Designing a nanobody against glutathione S-transferase GST-6.0

The target is glutathione S-transferase GST-6.0 from Pseudomonadota.

Target sequence: MATDRRVTFFHAPNTRSSGVLVLLEELQAEYDLHLLRFATGEQRGSDYLDVNPMGKVPAIRHGDAVITEQAAVYMYLAELYPEQSLAPPPGDPRRGPYLRWMVYYGSCVEPAVVDKSLGRDGAERSRSPYGDYESVIWTIDRHWAQNPGPWWLGESFTAADALWGNAMHFLTHFKLIPPTPAITAYVTRFRERESVARALARDAEFARQLSG

Starting nanobody, numbered sequentially along the chain: EVQLLESGGGEVQPGGSLRLSCAASGFTLGDYYMSWYRQAPGKQREWVSTIFDDGVIAYAESVKGRFTISRDNAKNTLYLQMSSLRAEDTAVYYCAKEVKRLTESIFEAISEIYWGQGTLVTVKP

Computed backbone of the complex, before any changes:
Amino acid sequence: MATDRRVTFFHAPNTRSSGVLVLLEELQAEYDLHLLRFATGEQRGSDYLDVNPMGKVPAIRHGDAVITEQAAVYMYLAELYPEQSLAPPPGDPRRGPYLRWMVYYGSCVEPAVVDKSLGRDGAERSRSPYGDYESVIWTIDRHWAQNPGPWWLGESFTAADALWGNAMHFLTHFKLIPPTPAITAYVTRFRERESVARALARDAEFARQLSG
Amino acid sequence: EVQLLESGGGEVQPGGSLRLSCAASGFTLGDYYMSWYRQAPGKQREWVSTIFDDGVIAYAESVKGRFTISRDNAKNTLYLQMSSLRAEDTAVYYCAKEVKRLTESIFEAISEIYWGQGTLVTVKP
């Protein structure tokens, strides 16, 4: 386990996989990087579809295992580096909330944001497994009202923050969700971390490399 | 019309210092990601440093501890204070404004980069 933690990370800059760079910085992980050229459709090419049939990032390969879906990637990586304490372990009282929030983002937030952005009313709540945009915003606001931080699960930064910090920054920057005082304060704290600054700089360099 | 006008380049001895300036017009500099890049003869343009719209700063490893990026929002000007200069720092230095725009995917963005004309820095052998 500890001697063979090297993964291949399939990444495109300015995407949902940018938060995985933050996580890799926090883990001090060694990895091989595979940058995908979205402009030429590499994510839809047969080589990448053999890795992830959905044609999405992030994805990682670890030995013979391929891990797709952003929440699974974060959780898998954090558990490869248990000494960094970024994943609440089984038995930790934070474990349930950790799992809930890791899954919630992709399961509910992204679909609701898509509906809102496309001007769709969405399904009625009783017919929608992810509720609606207002329910998602209310759920995030309630989280902060009950859990003042500084991080998503309390006093310690976890893989949940690499996911949610990146997501909250992206979504507020593009005005896809309201920048409430709690979200704004959280994004500021997140971006002040040196690991986040390094990840953003690397992602900007990757974007330049792929465009030119 | 976006304009970025670099100045402050020149010749310097190894170990010396220079301060580069980039006067911006046509936009409010503090609202955007602002960067310095450089291009040595025969090489690809490389990233040097960025100051983000919220004031967070990042540096390339090769310049960390020697270069300082800053901005003066009242003068709408970006700066790069360079110290402990080395021969490998010889390059044309470019000011850049980065704008991120969403794609049709909604959770993907692209970077659009607006470049200045560049200012030459030569560190004598």

All structures and binding effects described here are computed predictions of the interface, not measurements.

1. What does A58L + R101V + I106L + F107Y do to the starting nanobody? In CDR3, I106 rests against target V114, S117, L118 and L176, and F107 against target R16, E110, V113, V114 and L171; the other two positions make little contact. Result: Predicted affinity is much lower, so the starting design remains the parent sequence, on which the next step builds. No reliable binding pose emerges, and no single substitution can be blamed.

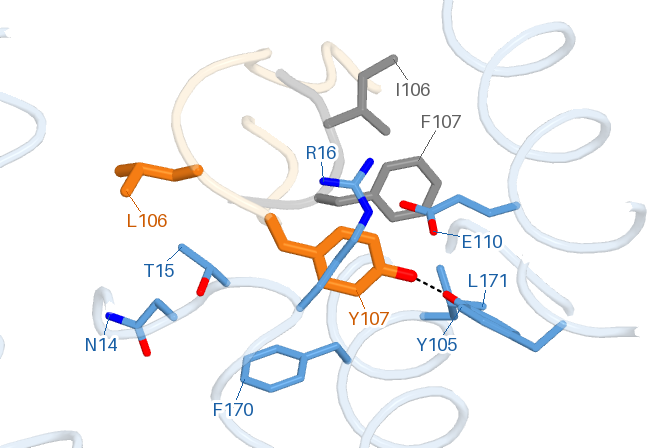
F107Y and I106L, with old side chains in gray, new ones in orange and target residues, including R16, E110 and L171, in blue. Dashes in these pictures mark polar contacts in a single prediction; some don't hold up in repeat predictions, and the text doesn't count them.

2. How does Y32D + E98I + K100W + A109F fare? Binder K100 and A109 both hydrogen-bond to target N14 and touch F174, with A109 also meeting F170; binder Y32 and E98 make little or no contact. Result: The set is predicted to strengthen binding and becomes the parent sequence. W100 spreads over target H169, H173, F174 and L200, F109 keeps its backbone bond and adds packing on N14, and binder Y33 gains hydrogen bonds. Larger rings plausibly suit this aromatic patch, though no substitution is isolated.

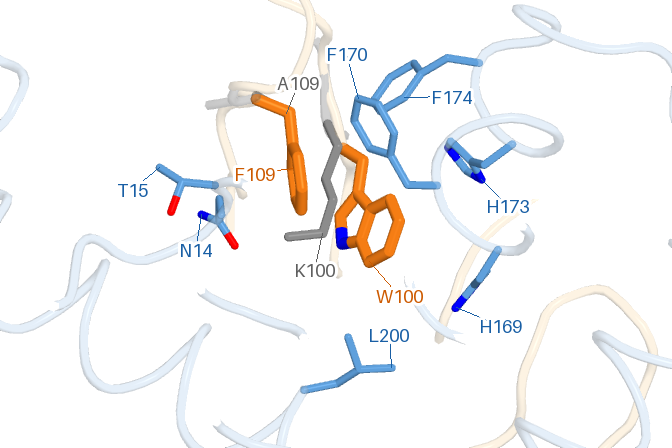
A109F and K100W beside target N14, H169, F170, H173 and F174.

3. What follows from Y33F, which removes the hydroxyl from a binder tyrosine hydrogen-bonded to target H169, H173 and R191? Result: Predicted affinity is essentially unchanged, and the parent sequence keeps Y33. F33 lies against target H173 and L200, suggesting that those bonds add little or that ring packing compensates.

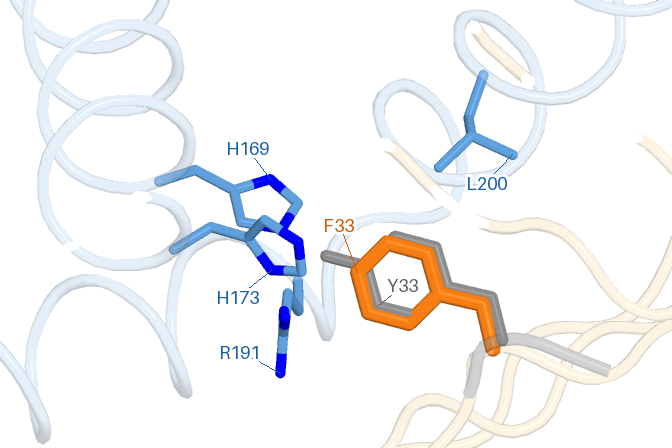
Y33F with target H169, H173, R191 and L200.

4. What is the effect of F107Y + F109L? Binder F107 contacts target R16, E110, V113, V114 and F170, while F109 meets target N14, F170 and F174. Result: The pair is predicted to weaken binding greatly and is dropped. Y107 retains only V114, and L109 loses its hold on N14. The added hydroxyl may fit poorly where the phenylalanine sat, but either substitution could contribute.

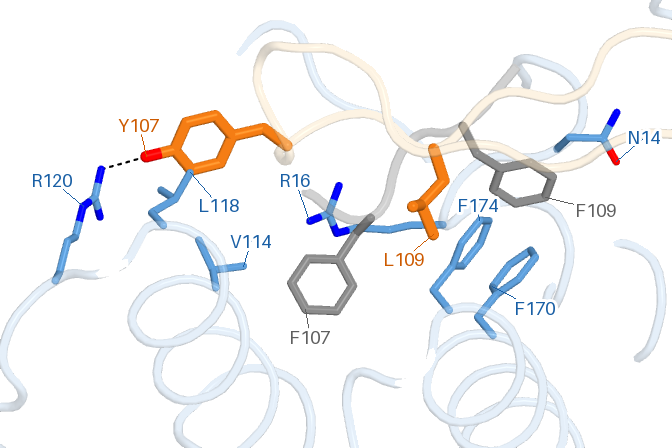
F107Y and F109L near target N14, V114, F170 and F174, with the old binder laid onto the new pose.

5. How does binding respond to Y33L + E108D? Binder Y33 stacks against target H173 besides making its hydrogen bonds, and E108 leans on target F38. Result: Predicted affinity falls sharply, and the parent sequence stands. L33 has no lasting contact, and D108 only grazes target N14, T15 and F38. Both replacements are shorter and may simply lack reach.

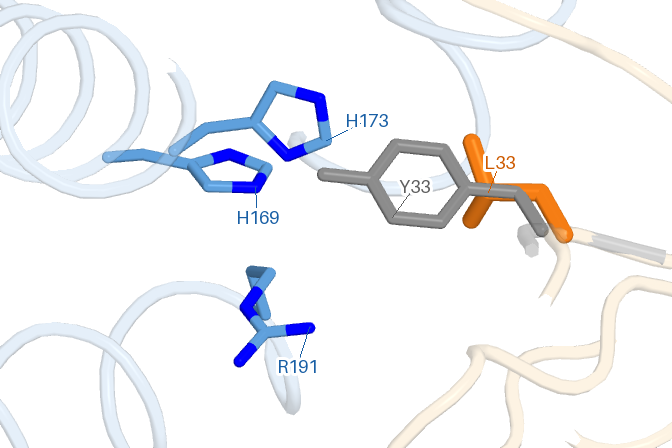
Y33L with target H169, H173 and R191.

6. What happens with I106S, where the binder's isoleucine nestles against target V114, S117 and L118? Result: Binding is predicted to be far weaker, so I106 stays. With no dependable pose, the new contacts are unknown. A small polar serine probably cannot cover this largely nonpolar stretch of helix.

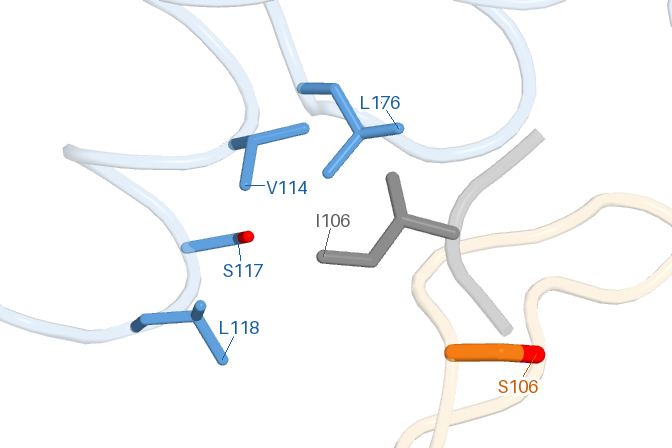
I106S laid onto the earlier design's pose, near target V114, S117, L118 and L176.

7. What comes of V56W + F109Q? Binder V56 touches target R191 and E192; F109 sits against target N14, F170 and F174. Result: Predicted affinity is much lower, and neither substitution is kept. The nanobody shifts, with W56 meeting target R191 and L200, and Q109 meeting T15 and F170 without the backbone bond to N14. Extra bulk at 56, polarity at 109 or both could be responsible.

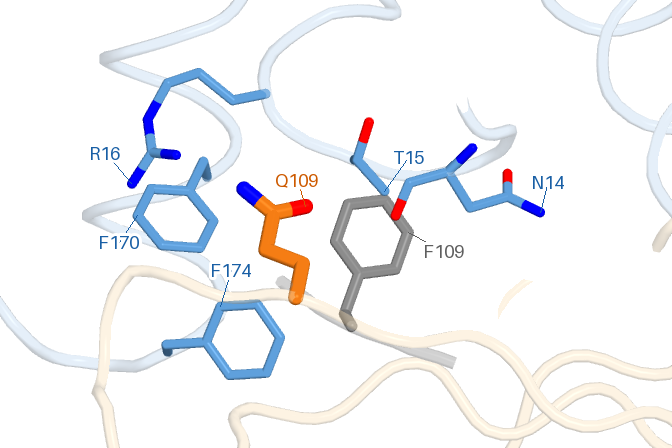
F109Q among target N14, T15, R16, F170 and F174.

8. What does F107I do, replacing the binder ring that lies among target R16, E110, V113, V114 and F170? Result: It is predicted to weaken binding and is set aside. I107 forms a backbone hydrogen bond to R16 but loses the ring's packing. Together with step 4, this suggests that the site prefers a flat, fully nonpolar ring.

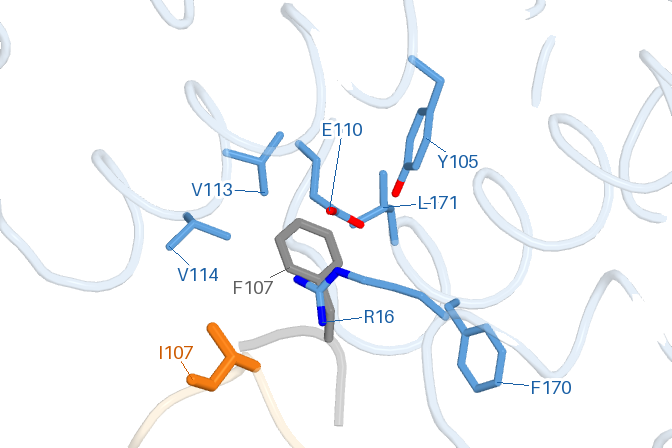
F107I with target R16, E110, V113, V114 and F170.

9. How does I106N fare, putting an amide where the binder's isoleucine meets target V114, S117 and L118? Result: Predicted affinity drops steeply, leaving the parent sequence unchanged. As with serine, the nanobody cannot be placed reliably. Asparagine is closer to isoleucine in size, so nonpolar character, and perhaps shape, seems to matter.

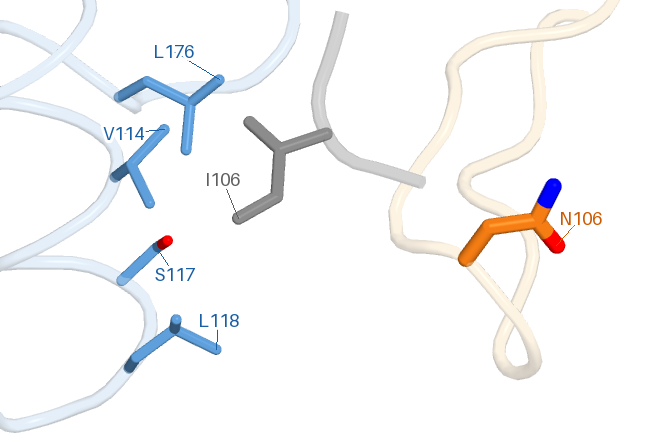
I106N laid onto the earlier design's pose, beside target V114, S117, L118 and L176.

10. What about F52W + A58I + I106N + I110K? Binder F52 contacts target R191, A197 and L200, and I106 the patch around V114; binder A58 and I110 just brush target A197 and N14, respectively. Result: The set is predicted to weaken binding greatly and is discarded. No trustworthy pose appears. Since I106N alone does the same, this step says little about the other substitutions.

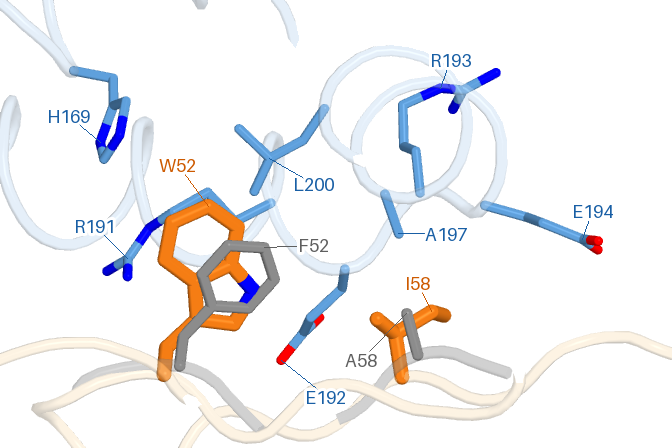
F52W and A58I near target H169, R191, A197 and L200.

11. What does F109L do alone, where the binder's phenylalanine touches target N14, F170 and F174? Result: Predicted affinity is lower, and F109 stays. L109 keeps the same partners and the backbone bond, so local contacts do not explain the loss, although binder Y33 and D54 lose contacts around target R191. The larger drop in step 4 suggests that F107Y does harm of its own there.

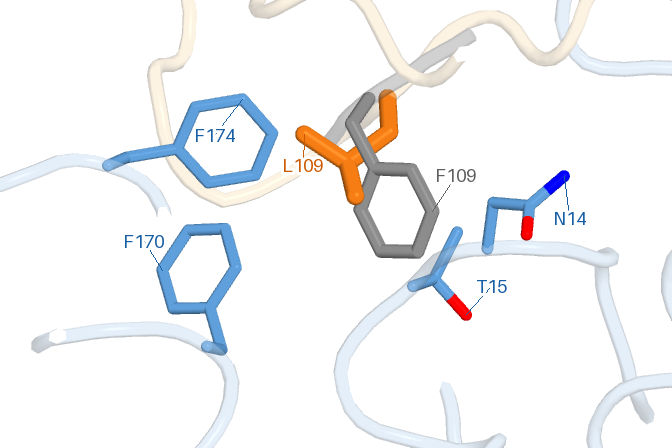
F109L with target N14, T15, F170 and F174.

12. What does F52W do alone, enlarging the CDR2 ring that rests on target R191, A197 and L200? Result: Predicted affinity is much higher, and W52 enters the parent sequence. It contacts target H169, R191 and L200, while binder D32 gains a hydrogen bond to target H173 and binder Y33 loses its own. The broader indole probably fills this surface better, a benefit hidden in step 10.

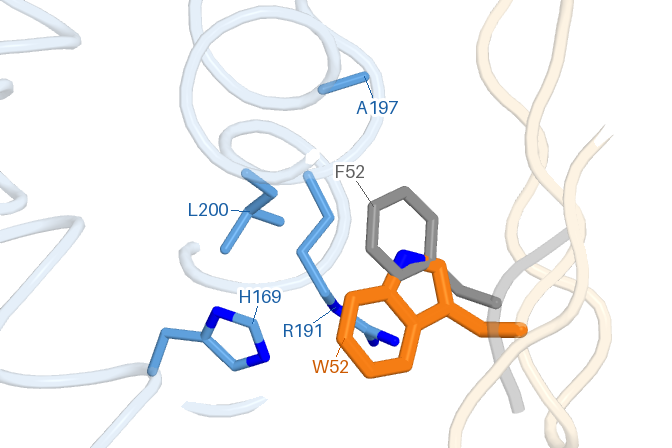
F52W against target H169, R191, A197 and L200.

13. How does S111G + I113L change things? Binder S111 hydrogen-bonds to target N14, and I113 touches target R208. Result: The pair is predicted to strengthen binding and is carried forward. The pose shifts, with G111 bonding to N14 backbone to backbone and L113 settling on target A204. Glycine's flexibility may help the loop seat itself, but the two effects cannot be separated.

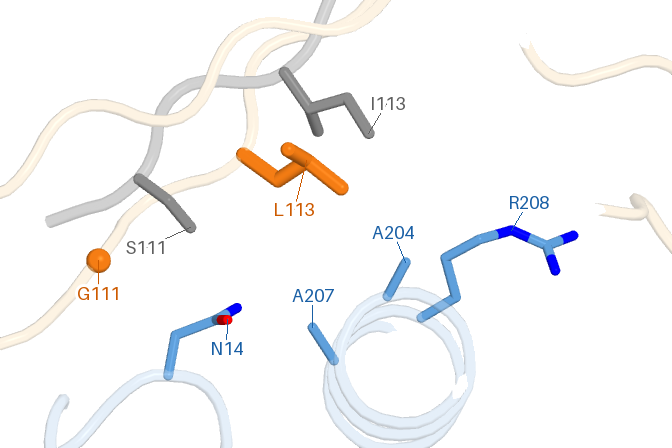
S111G and I113L with target N14, A204, A207 and R208.

14. What follows from D53N, which neutralizes a binder aspartate salt-bridged to target R191? Result: Predicted binding stays about level, and the parent sequence retains D53. N53 hydrogen-bonds to the same arginine, which may suffice with the charge of binder D54 next door.

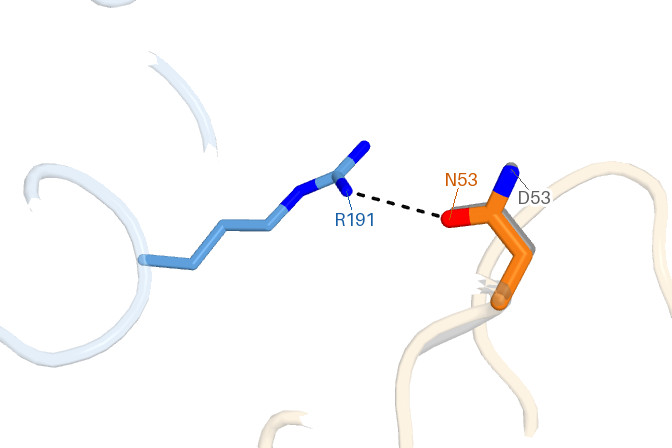
D53N beside target R191.

15. What is the effect of Y33F + D54E + L102P + I110V? Binder Y33 touches target L200, D54 bonds to target T188 and R191, L102 rests on target F174, and I110 skims target N14, T15 and F38. Result: Predicted affinity is far lower, and the set is rejected. No pose is reliable enough to interpret. Proline could distort CDR3, or the longer glutamate could misplace its charge, but neither is tested alone.

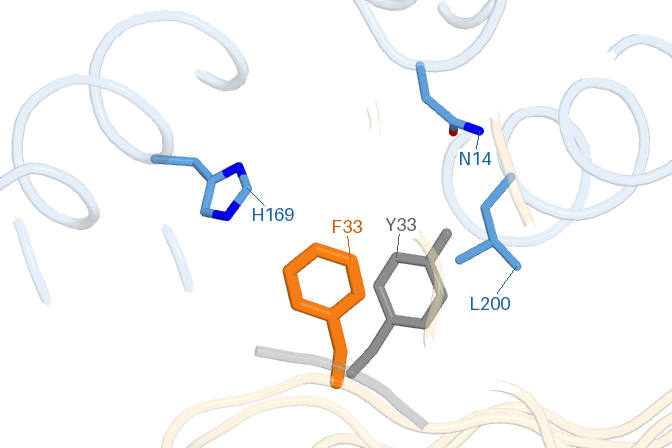
Y33F laid onto the earlier design's pose, near target N14, H169 and L200.

The best design carries Y32D + F52W + E98I + K100W + A109F + S111G + I113L. Its interface is modelled with confidence, and its predicted affinity is much higher than that of the starting nanobody.

Final sequence: EVQLLESGGGEVQPGGSLRLSCAASGFTLGDDYMSWYRQAPGKQREWVSTIWDDGVIAYAESVKGRFTISRDNAKNTLYLQMSSLRAEDTAVYYCAKIVWRLTESIFEFIGELYWGQGTLVTVKP

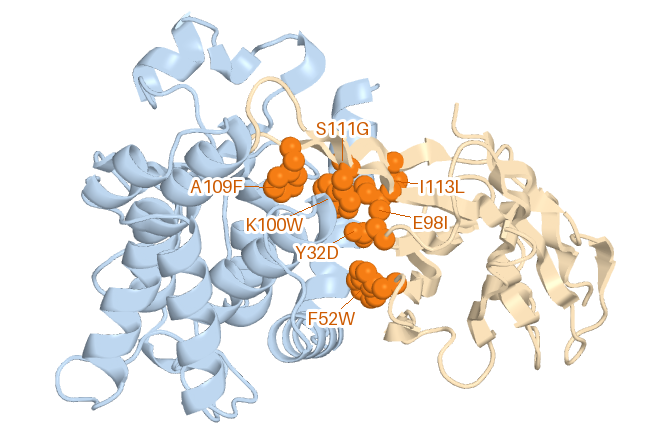
The whole final complex, with the target in pale blue, the binder in pale orange and side chains that differ from the start as orange spheres.

Against this target, the predictions favor a CDR3 with well-fitted nonpolar side chains. Binder I106 covers target V114 and S117, while F107 lies among target E110, V113, V114 and L171. Binder W100 and F109 bring aromatic rings to the patch formed by target F170, H173 and F174. Single substitutions support isoleucine at 106 and phenylalanine at 107 and 109. W100, G111 with its backbone bond to target N14, and L113 on target A204 are supported only as parts of combinations.

In CDR2, the predictions favor tryptophan at 52, the clearest single gain, which ends up against target R191, V196, A197 and L200. Binder D53 and D54 pair with target R191, although the charge at 53 appears dispensable, as does the hydroxyl of binder Y33 where tested alone. The substitutions to avoid, by these predictions, are polar residues at 106, aliphatic replacements for the rings at 107 and 109, and probably tyrosine at 107.